The target was DNA-directed RNA polymerase subunit Rpo3, from Nanoarchaeota.

Target sequence: MVEISLLYKDTDKFAVDKDKKIHKMKLLIKDETAEFLNSLKRTIEEDVKVLSIEDVYIIDNDSPMWDEMLAHRLGLIVLNTPENIKENQEIKLYLEKDTKGYIYASDIKSDNKDVYPIYPETIIDYIEEGQKVKLEAIAILGNGRKHTKFVPAYVYYYRNATLKLEGDLEKKEIENLGLLNVSIKKGKIVVPKDKEYDRNFMDSIESASKGKIKVIPKNEFVFVLESYGQYSAEKIIIYALDEMEIKLRNLLNQLINN

Starting minibinder sequence: DRDERERELQELGREINRYLRDRYGEAGEFRYDPSEPPEVQLRRFLVAFWILLIRLFRGFFGDGPEDEEERERLRRLARRLRRFLREFEDDR

The two are predicted to dock like this:
Amino acid sequence: MVEISLLYKDTDKFAVDKDKKIHKMKLLIKDETAEFLNSLKRTIEEDVKVLSIEDVYIIDNDSPMWDEMLAHRLGLIVLNTPENIKENQEIKLYLEKDTKGYIYASDIKSDNKDVYPIYPETIIDYIEEGQKVKLEAIAILGNGRKHTKFVPAYVYYYRNATLKLEGDLEKKEIENLGLLNVSIKKGKIVVPKDKEYDRNFMDSIESASKGKIKVIPKNEFVFVLESYGQYSAEKIIIYALDEMEIKLRNLLNQLINN
Amino acid sequence: DRDERERELQELGREINRYLRDRYGEAGEFRYDPSEPPEVQLRRFLVAFWILLIRLFRGFFGDGPEDEEERERLRRLARRLRRFLREFEDDR
């Protein structure tokens, strides 16, 4: 039976993240098909919408960076995406700088106070004394099918496994495991927390122990989502489920044909 | 027994239809029709199964109207449907 549990979550501590978004989430999903999880992953990557700068209107650009490159870099800025943005809403952004030095994402001003760069220290450009950059930009909701700048998260999943000690470790094998930060405490294999579900790492443990520690596959999946910061991780999943539900309902109506 | 499986399939189809109609109104209507090709029947039940999974995922995040008793009923319905889909594939 499908069962979902939370293995791990993390909040970003950046100063501009007022909502304390969940930036990384690991879910354990028992008794589920890879087909459903792959559909969820693809829906996050292709259909969930986030704000990104789409149009740039350069008023002044005295910098050595050409207009098209400047516009491209603006499009890559990760913007907080408030939940109340409407499908066709345009958010106006402004940048004006005439002092020598770097131009940062934090120099951007917005018509909407809830739309701001997640990474304020992102470098956009550099100008010398007497140079000016002035532009207006429009951010829109878009999805990853339109452009990779709209992809909201890094998503992957894999079948879970466990490690089982099936023999006595020699001193050298314990030392080699120690180089991987792996130890044995009262018969239990202790691994670094960020490596608990890493298949390549499990293979390294099996090799370092000369097969005395075995990798045992389980009937369950680990689903990992790392938000880029436009949304909290759980919101990305909910929005993906919304998109999937719409598609499935439409498909069901076609199959019923009445 | 084939007759027993058919009766169970009709019961399952009725329960799925009741849930989907309650959730989506007329747009969510589900109907089992034994006169249709087996591939169409399988696809209908698979689509319904994924909709139930979506509702269970939403429930885990606390997003939806279902209380814990309703979610448990959804789990039982999804379990029955999954078992049917596996048996259908095995018979093919």

Every structure and binding effect here came from a computer prediction, and none from a laboratory measurement.

## Variant 1

The predicted effect of F57Q with R75E on affinity was severely detrimental. In the starting design, our first template, Phe57 on the binder's second helix sat among the target's Ile4, Ile29, Phe36, Leu40 and Leu241, while Arg75 on the third helix touched target Met1. The variant could not be placed reliably on the target. Putting polar glutamine in that greasy pocket was the likelier cause, though neither mutation was tested alone.

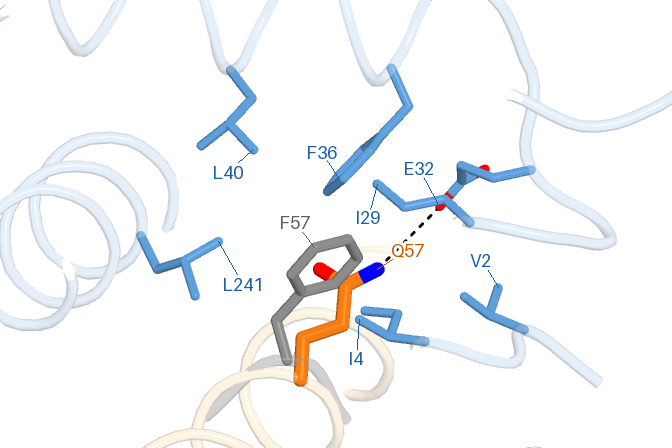
F57Q, with the old side chain gray, the new one orange, and target residues including Ile4, Ile29 and Phe36 blue. Only one of the repeated predictions is pictured each time, with dashes for its possible hydrogen bonds; only those that persist from model to model count as bonds in the text.

## Variant 2

Against the target, the I54Y and F57Y variant was predicted to perform far worse than the template. Binder Ile54, a turn from Phe57, had nestled against the target's Phe36, Leu241, Met244 and Glu245. With both tyrosines, no convincing complex emerged, perhaps because the site could not accommodate extra bulk and buried hydroxyls.

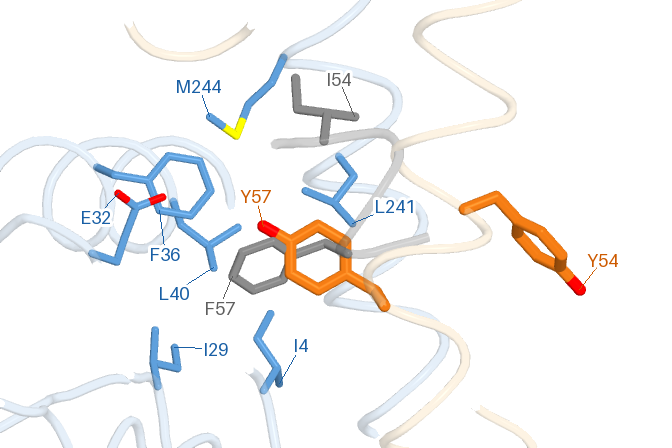
I54Y and F57Y near target Phe36, Leu241 and Met244.

## Variant 3

For W50R with I54D, the computed call was far worse. Trp50, on the binder's second helix, had covered the target's Glu35, Phe36, Ser39, Met244 and Leu248. The variant had no dependable binding mode, plausibly because charges had replaced hydrophobic side chains over a largely nonpolar surface.

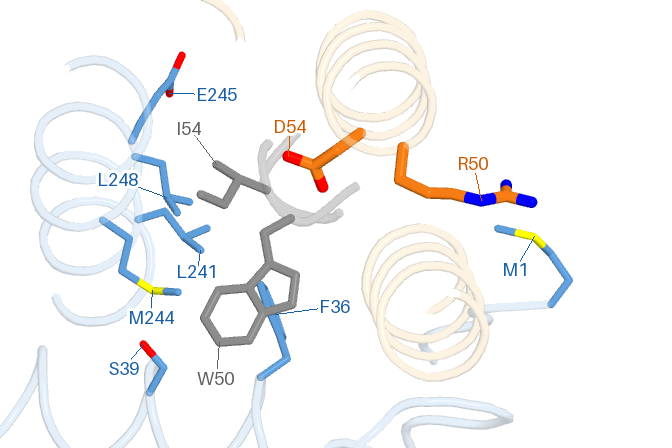
W50R and I54D overlaid on the template's pose, near target Phe36, Met244 and Leu248.

## Variant 4

The expected effect of I54Y with F61H on affinity was strongly harmful. Phe61, late in the binder's second helix, had lain against target Met25, Glu234, Ile237 and Ile238, and the variant's placement was uncertain. Histidine is smaller and more polar, but I54Y had also appeared in an earlier failure, so either could have been responsible.

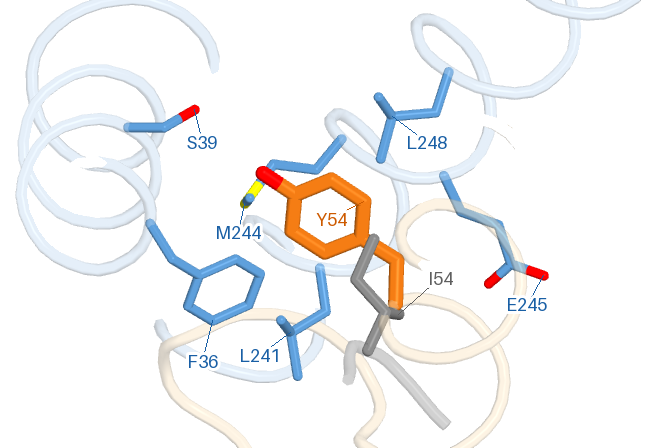
I54Y overlaid on the template's pose, near target Phe36, Leu241 and Met244.

## Variant 5

The E29S and R58Y variant fared far worse than the template in the prediction. Binder Glu29, in a loop, had only grazed the target, whereas Arg58 on the second helix had leaned on target Leu241 and formed salt bridges with Asp242 and Glu245. No trustworthy complex remained, and the lost charge pairing seemed the likelier explanation.

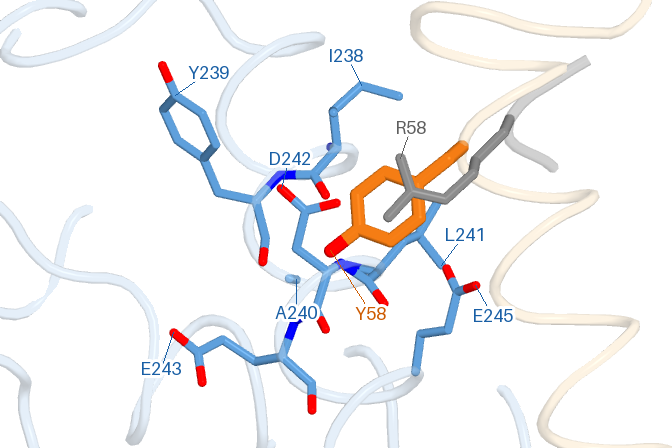
R58Y overlaid on the template's pose, near target Leu241, Asp242 and Glu245.

## Variant 6

For W50D alone, the predicted verdict was worse. Of the tryptophan's broad footprint, aspartate kept only the contact with target Leu248. This isolated position 50, and suggested that a short, charged side chain could not replace a large ring spread across the surface.

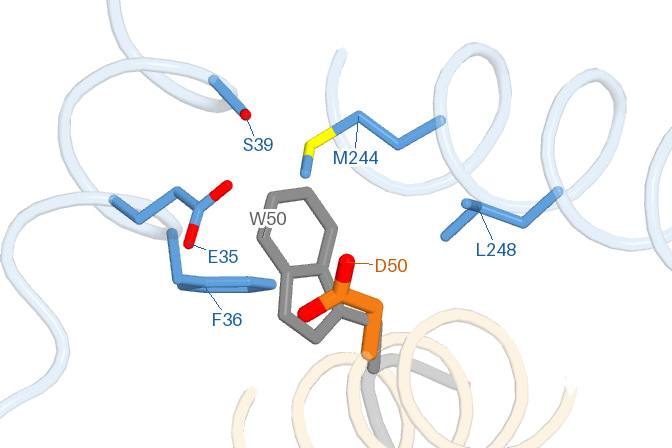
W50D beside target Phe36, Met244 and Leu248.

## Variant 7

The modelled effect of I51L on affinity was beneficial. At this second-helix position, both isoleucine and leucine rested on target Leu248, while binder Arg55 lost its salt bridge to target Glu245. Those contacts did not explain the gain, although leucine generally suits a helix better. This variant became the template.

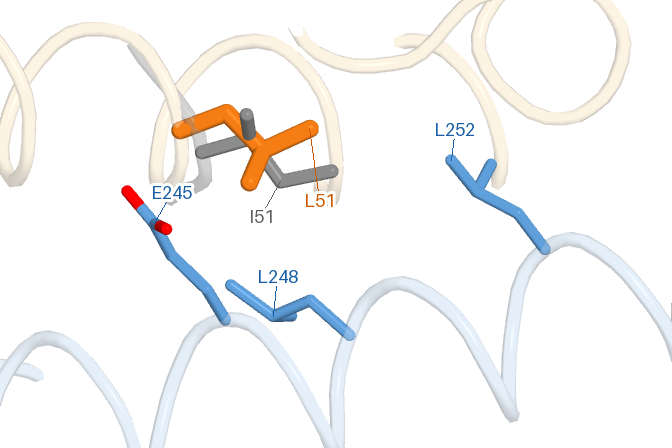
I51L beside target Glu245, Leu248 and Leu252.

## Variant 8

The Y24D and R82K variant was predicted to perform on par with the template. Tyr24, on the binder's first helix, had hydrogen-bonded to target Glu245 and touched Arg249; aspartate made no lasting contact. On the third helix, Lys82 preserved the salt bridge to target Asp31 but gave up Glu32. New packing elsewhere, including binder Arg44 against target Leu252, may have compensated. Neither mutation was kept.

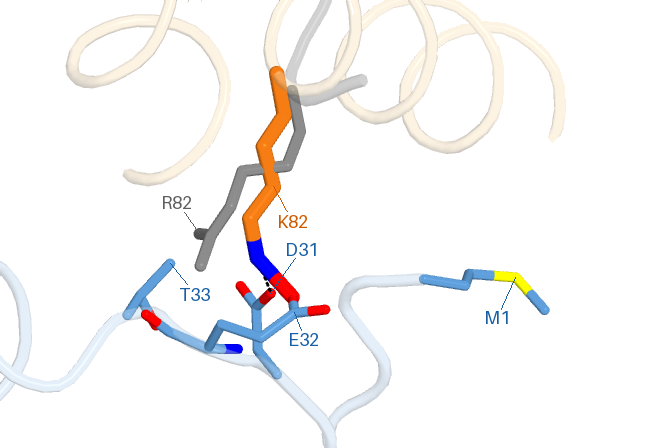
R82K beside target Asp31 and Glu32.

## Variant 9

For D63E, the computed call was no real difference. This binder loop residue touched target Ile238 before and after, so a slightly longer acid apparently offered nothing new. The template stayed as it was.

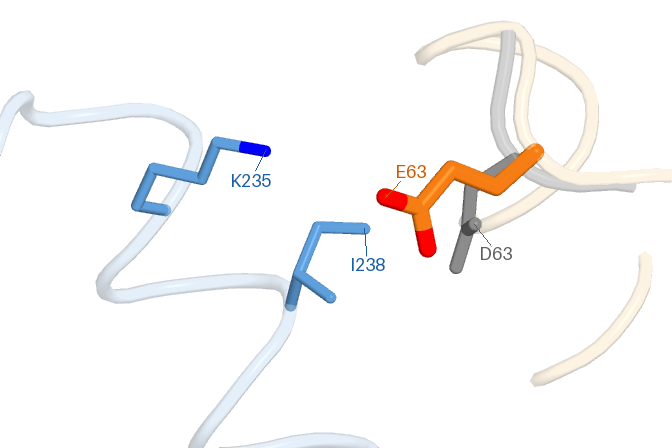
D63E beside target Lys235 and Ile238.

## Variant 10

The predicted effect of L53I with R58N on affinity was severely detrimental. Leu53, on the binder's second helix, had contacted target Val2 and Phe36, and the variant could not be positioned with confidence. Short, neutral asparagine could not reproduce Arg58's salt bridges, which may have been decisive, though isoleucine's different branching could also have hurt.

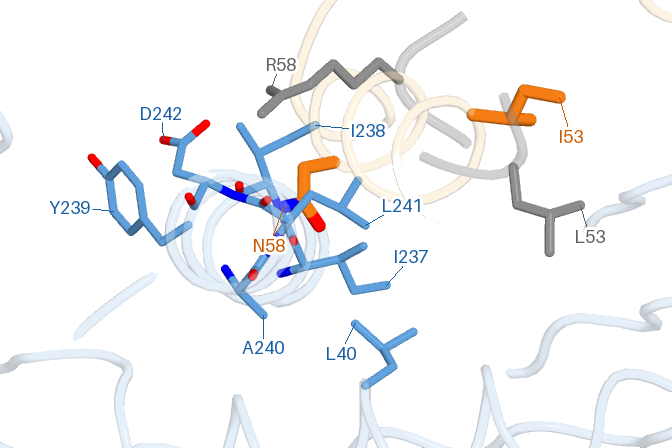
R58N and L53I overlaid on the template's pose, with target Ile238, Leu241 and Asp242.

## Variant 11

The A27P and R79K variant roughly matched the template in predicted binding. Binder Ala27 had only skimmed the target from a loop, and proline found no consistent contact. On the third helix, lysine touched target Met1 just as Arg79 had. Little seemed to be gained or lost, and both mutations were dropped.

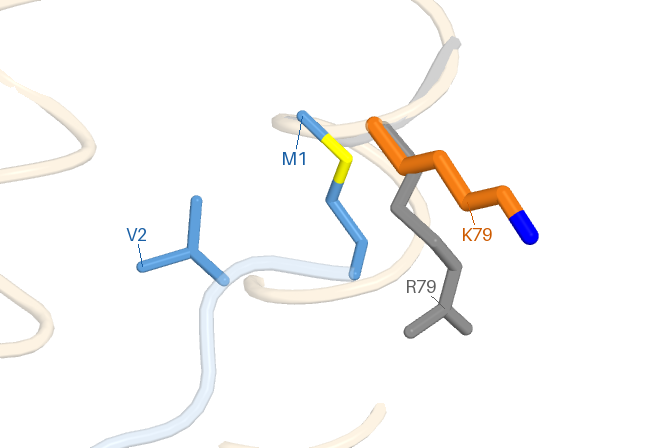
R79K beside target Met1 and Val2.

## Variant 12

For Y24E with F61N, the modelled verdict was far worse, and no reliable bound arrangement emerged. An acid at binder position 24 had been tolerated in variant 8, so suspicion fell on losing Phe61. Asparagine would poorly fill its hydrophobic site beside target Met25, Leu27, Ile237 and Ile238.

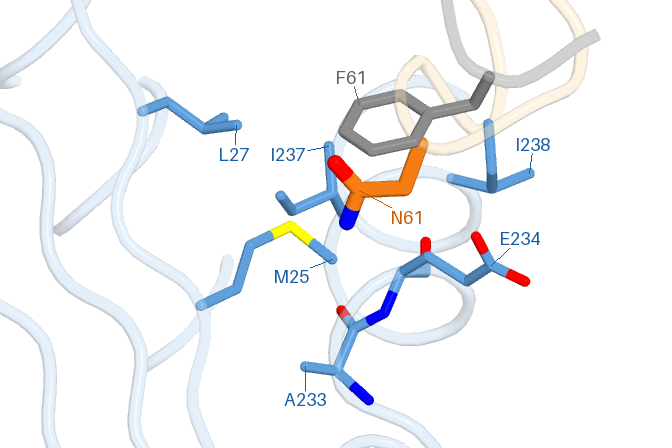
F61N overlaid on the template's pose, near target Met25, Leu27 and Ile237.

## Variant 13

The expected effect of F30L with W50I on affinity was detrimental. Binder Phe30 had reached from its loop to target Leu252, a contact leucine did not sustain. Ile50 retained target Phe36 and Leu248 but lost Glu35, Ser39 and Met244. Hydrophobicity without tryptophan's breadth may have been insufficient, though F30L could have shared the blame.

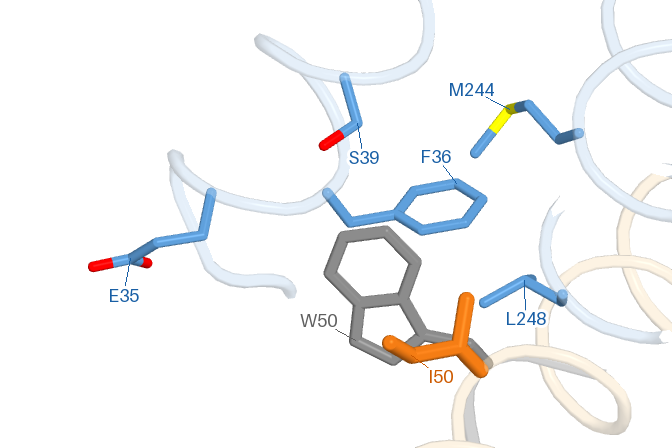
W50I beside target Phe36, Ser39 and Leu248.

## Variant 14

Against the target, the R58W and A78I variant was predicted to do worse than the template. Trp58 lay against target Ile238, Leu241 and Asp242, but arginine's salt bridges were gone. Position 78, on the binder's third helix, hardly reached target Val2 either way. Every variant replacing Arg58 had suffered, suggesting that its charge mattered, although each carried a second mutation.

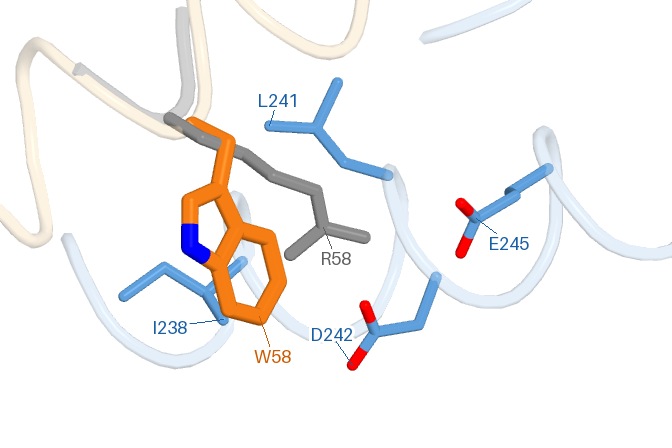
R58W beside target Leu241, Asp242 and Glu245.

## Variant 15

For E26M with R79E, the computed call was better. Binder Glu26 had merely brushed target Ile256 from its loop, whereas methionine settled against Leu252 and Asn253. Binder Leu20 and Phe30 also gained packing nearby. Glu79 kept its contact with target Met1 and added a hydrogen bond to that residue's backbone, despite sitting near the like-charged target Asp31. Broader hydrophobic coverage may have helped, but the mutations were not separated. Both entered the template.

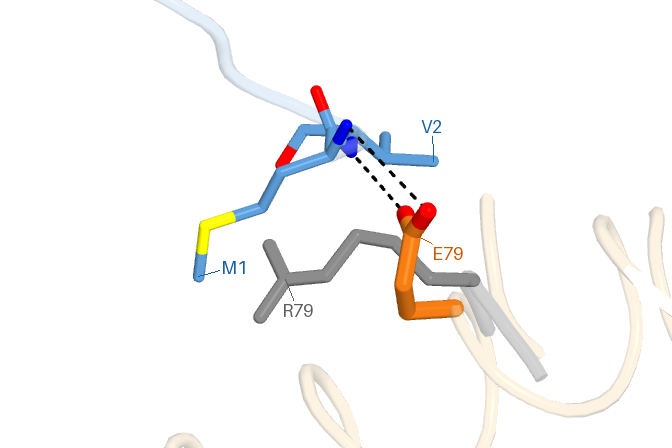
R79E beside target Met1 and Val2.

## Variant 16

The predicted effect of V47T with F49Y on affinity was beneficial. On the binder's second helix, threonine, similar in shape to valine, preserved contacts with target Leu248, Leu251 and Leu252. Phe49 had scarcely reached target Val2, while tyrosine hydrogen-bonded to target Glu32. That bond offered a plausible explanation, though the gain belonged to the pair, and both were kept.

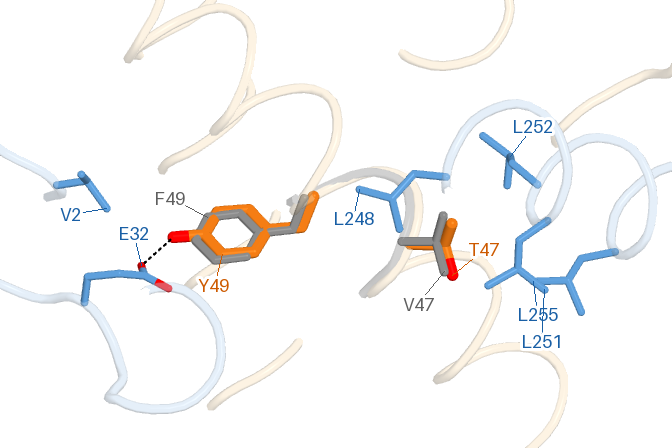
V47T and F49Y with target Glu32, Leu248, Leu251 and Leu252.

## What the predictions favored

Variant 16 was the best design overall. It carried E26M, V47T, F49Y, I51L and R79E, and was predicted to bind far better than the start, with a confidently modelled interface.

Final sequence: DRDERERELQELGREINRYLRDRYGMAGEFRYDPSEPPEVQLRRFLTAYWLLLIRLFRGFFGDGPEDEEERERLRRLAERLRRFLREFEDDR

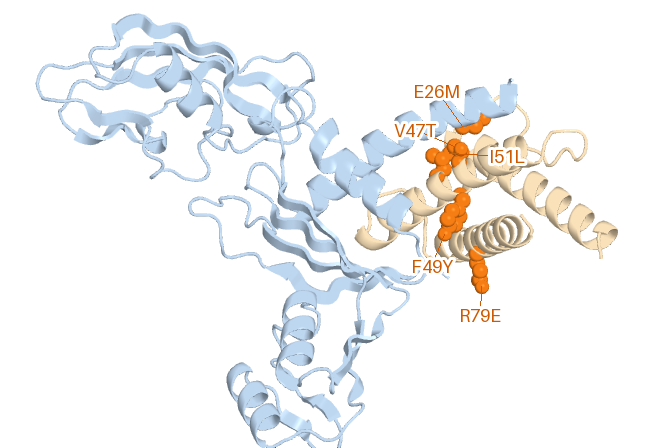
The final complex, with the target pale blue, the binder pale orange, and side chains that differ from the start as orange spheres.

The predictions favored a hydrophobic face along the binder's second helix: broad Trp50, aliphatic Leu51, Leu53 and Ile54, and aromatic Phe57 and Phe61. Single mutations supported this directly at positions 50 and 51, while the rest was inferred from pairs. Beside that face, they favored positively charged Arg58 opposite the target's Asp242 and Glu245.

The edges were more forgiving, tolerating conservative swaps at binder positions 63, 79 and 82. Predicted gains came with Met26 near target Leu252 and hydrogen-bonding Tyr49 near target Glu32, accompanied by Glu79 and Thr47 respectively. The changes to avoid, by these predictions, were shrinking Trp50, putting more polar side chains at 54, 57 or 61, and removing the positive charge at 58.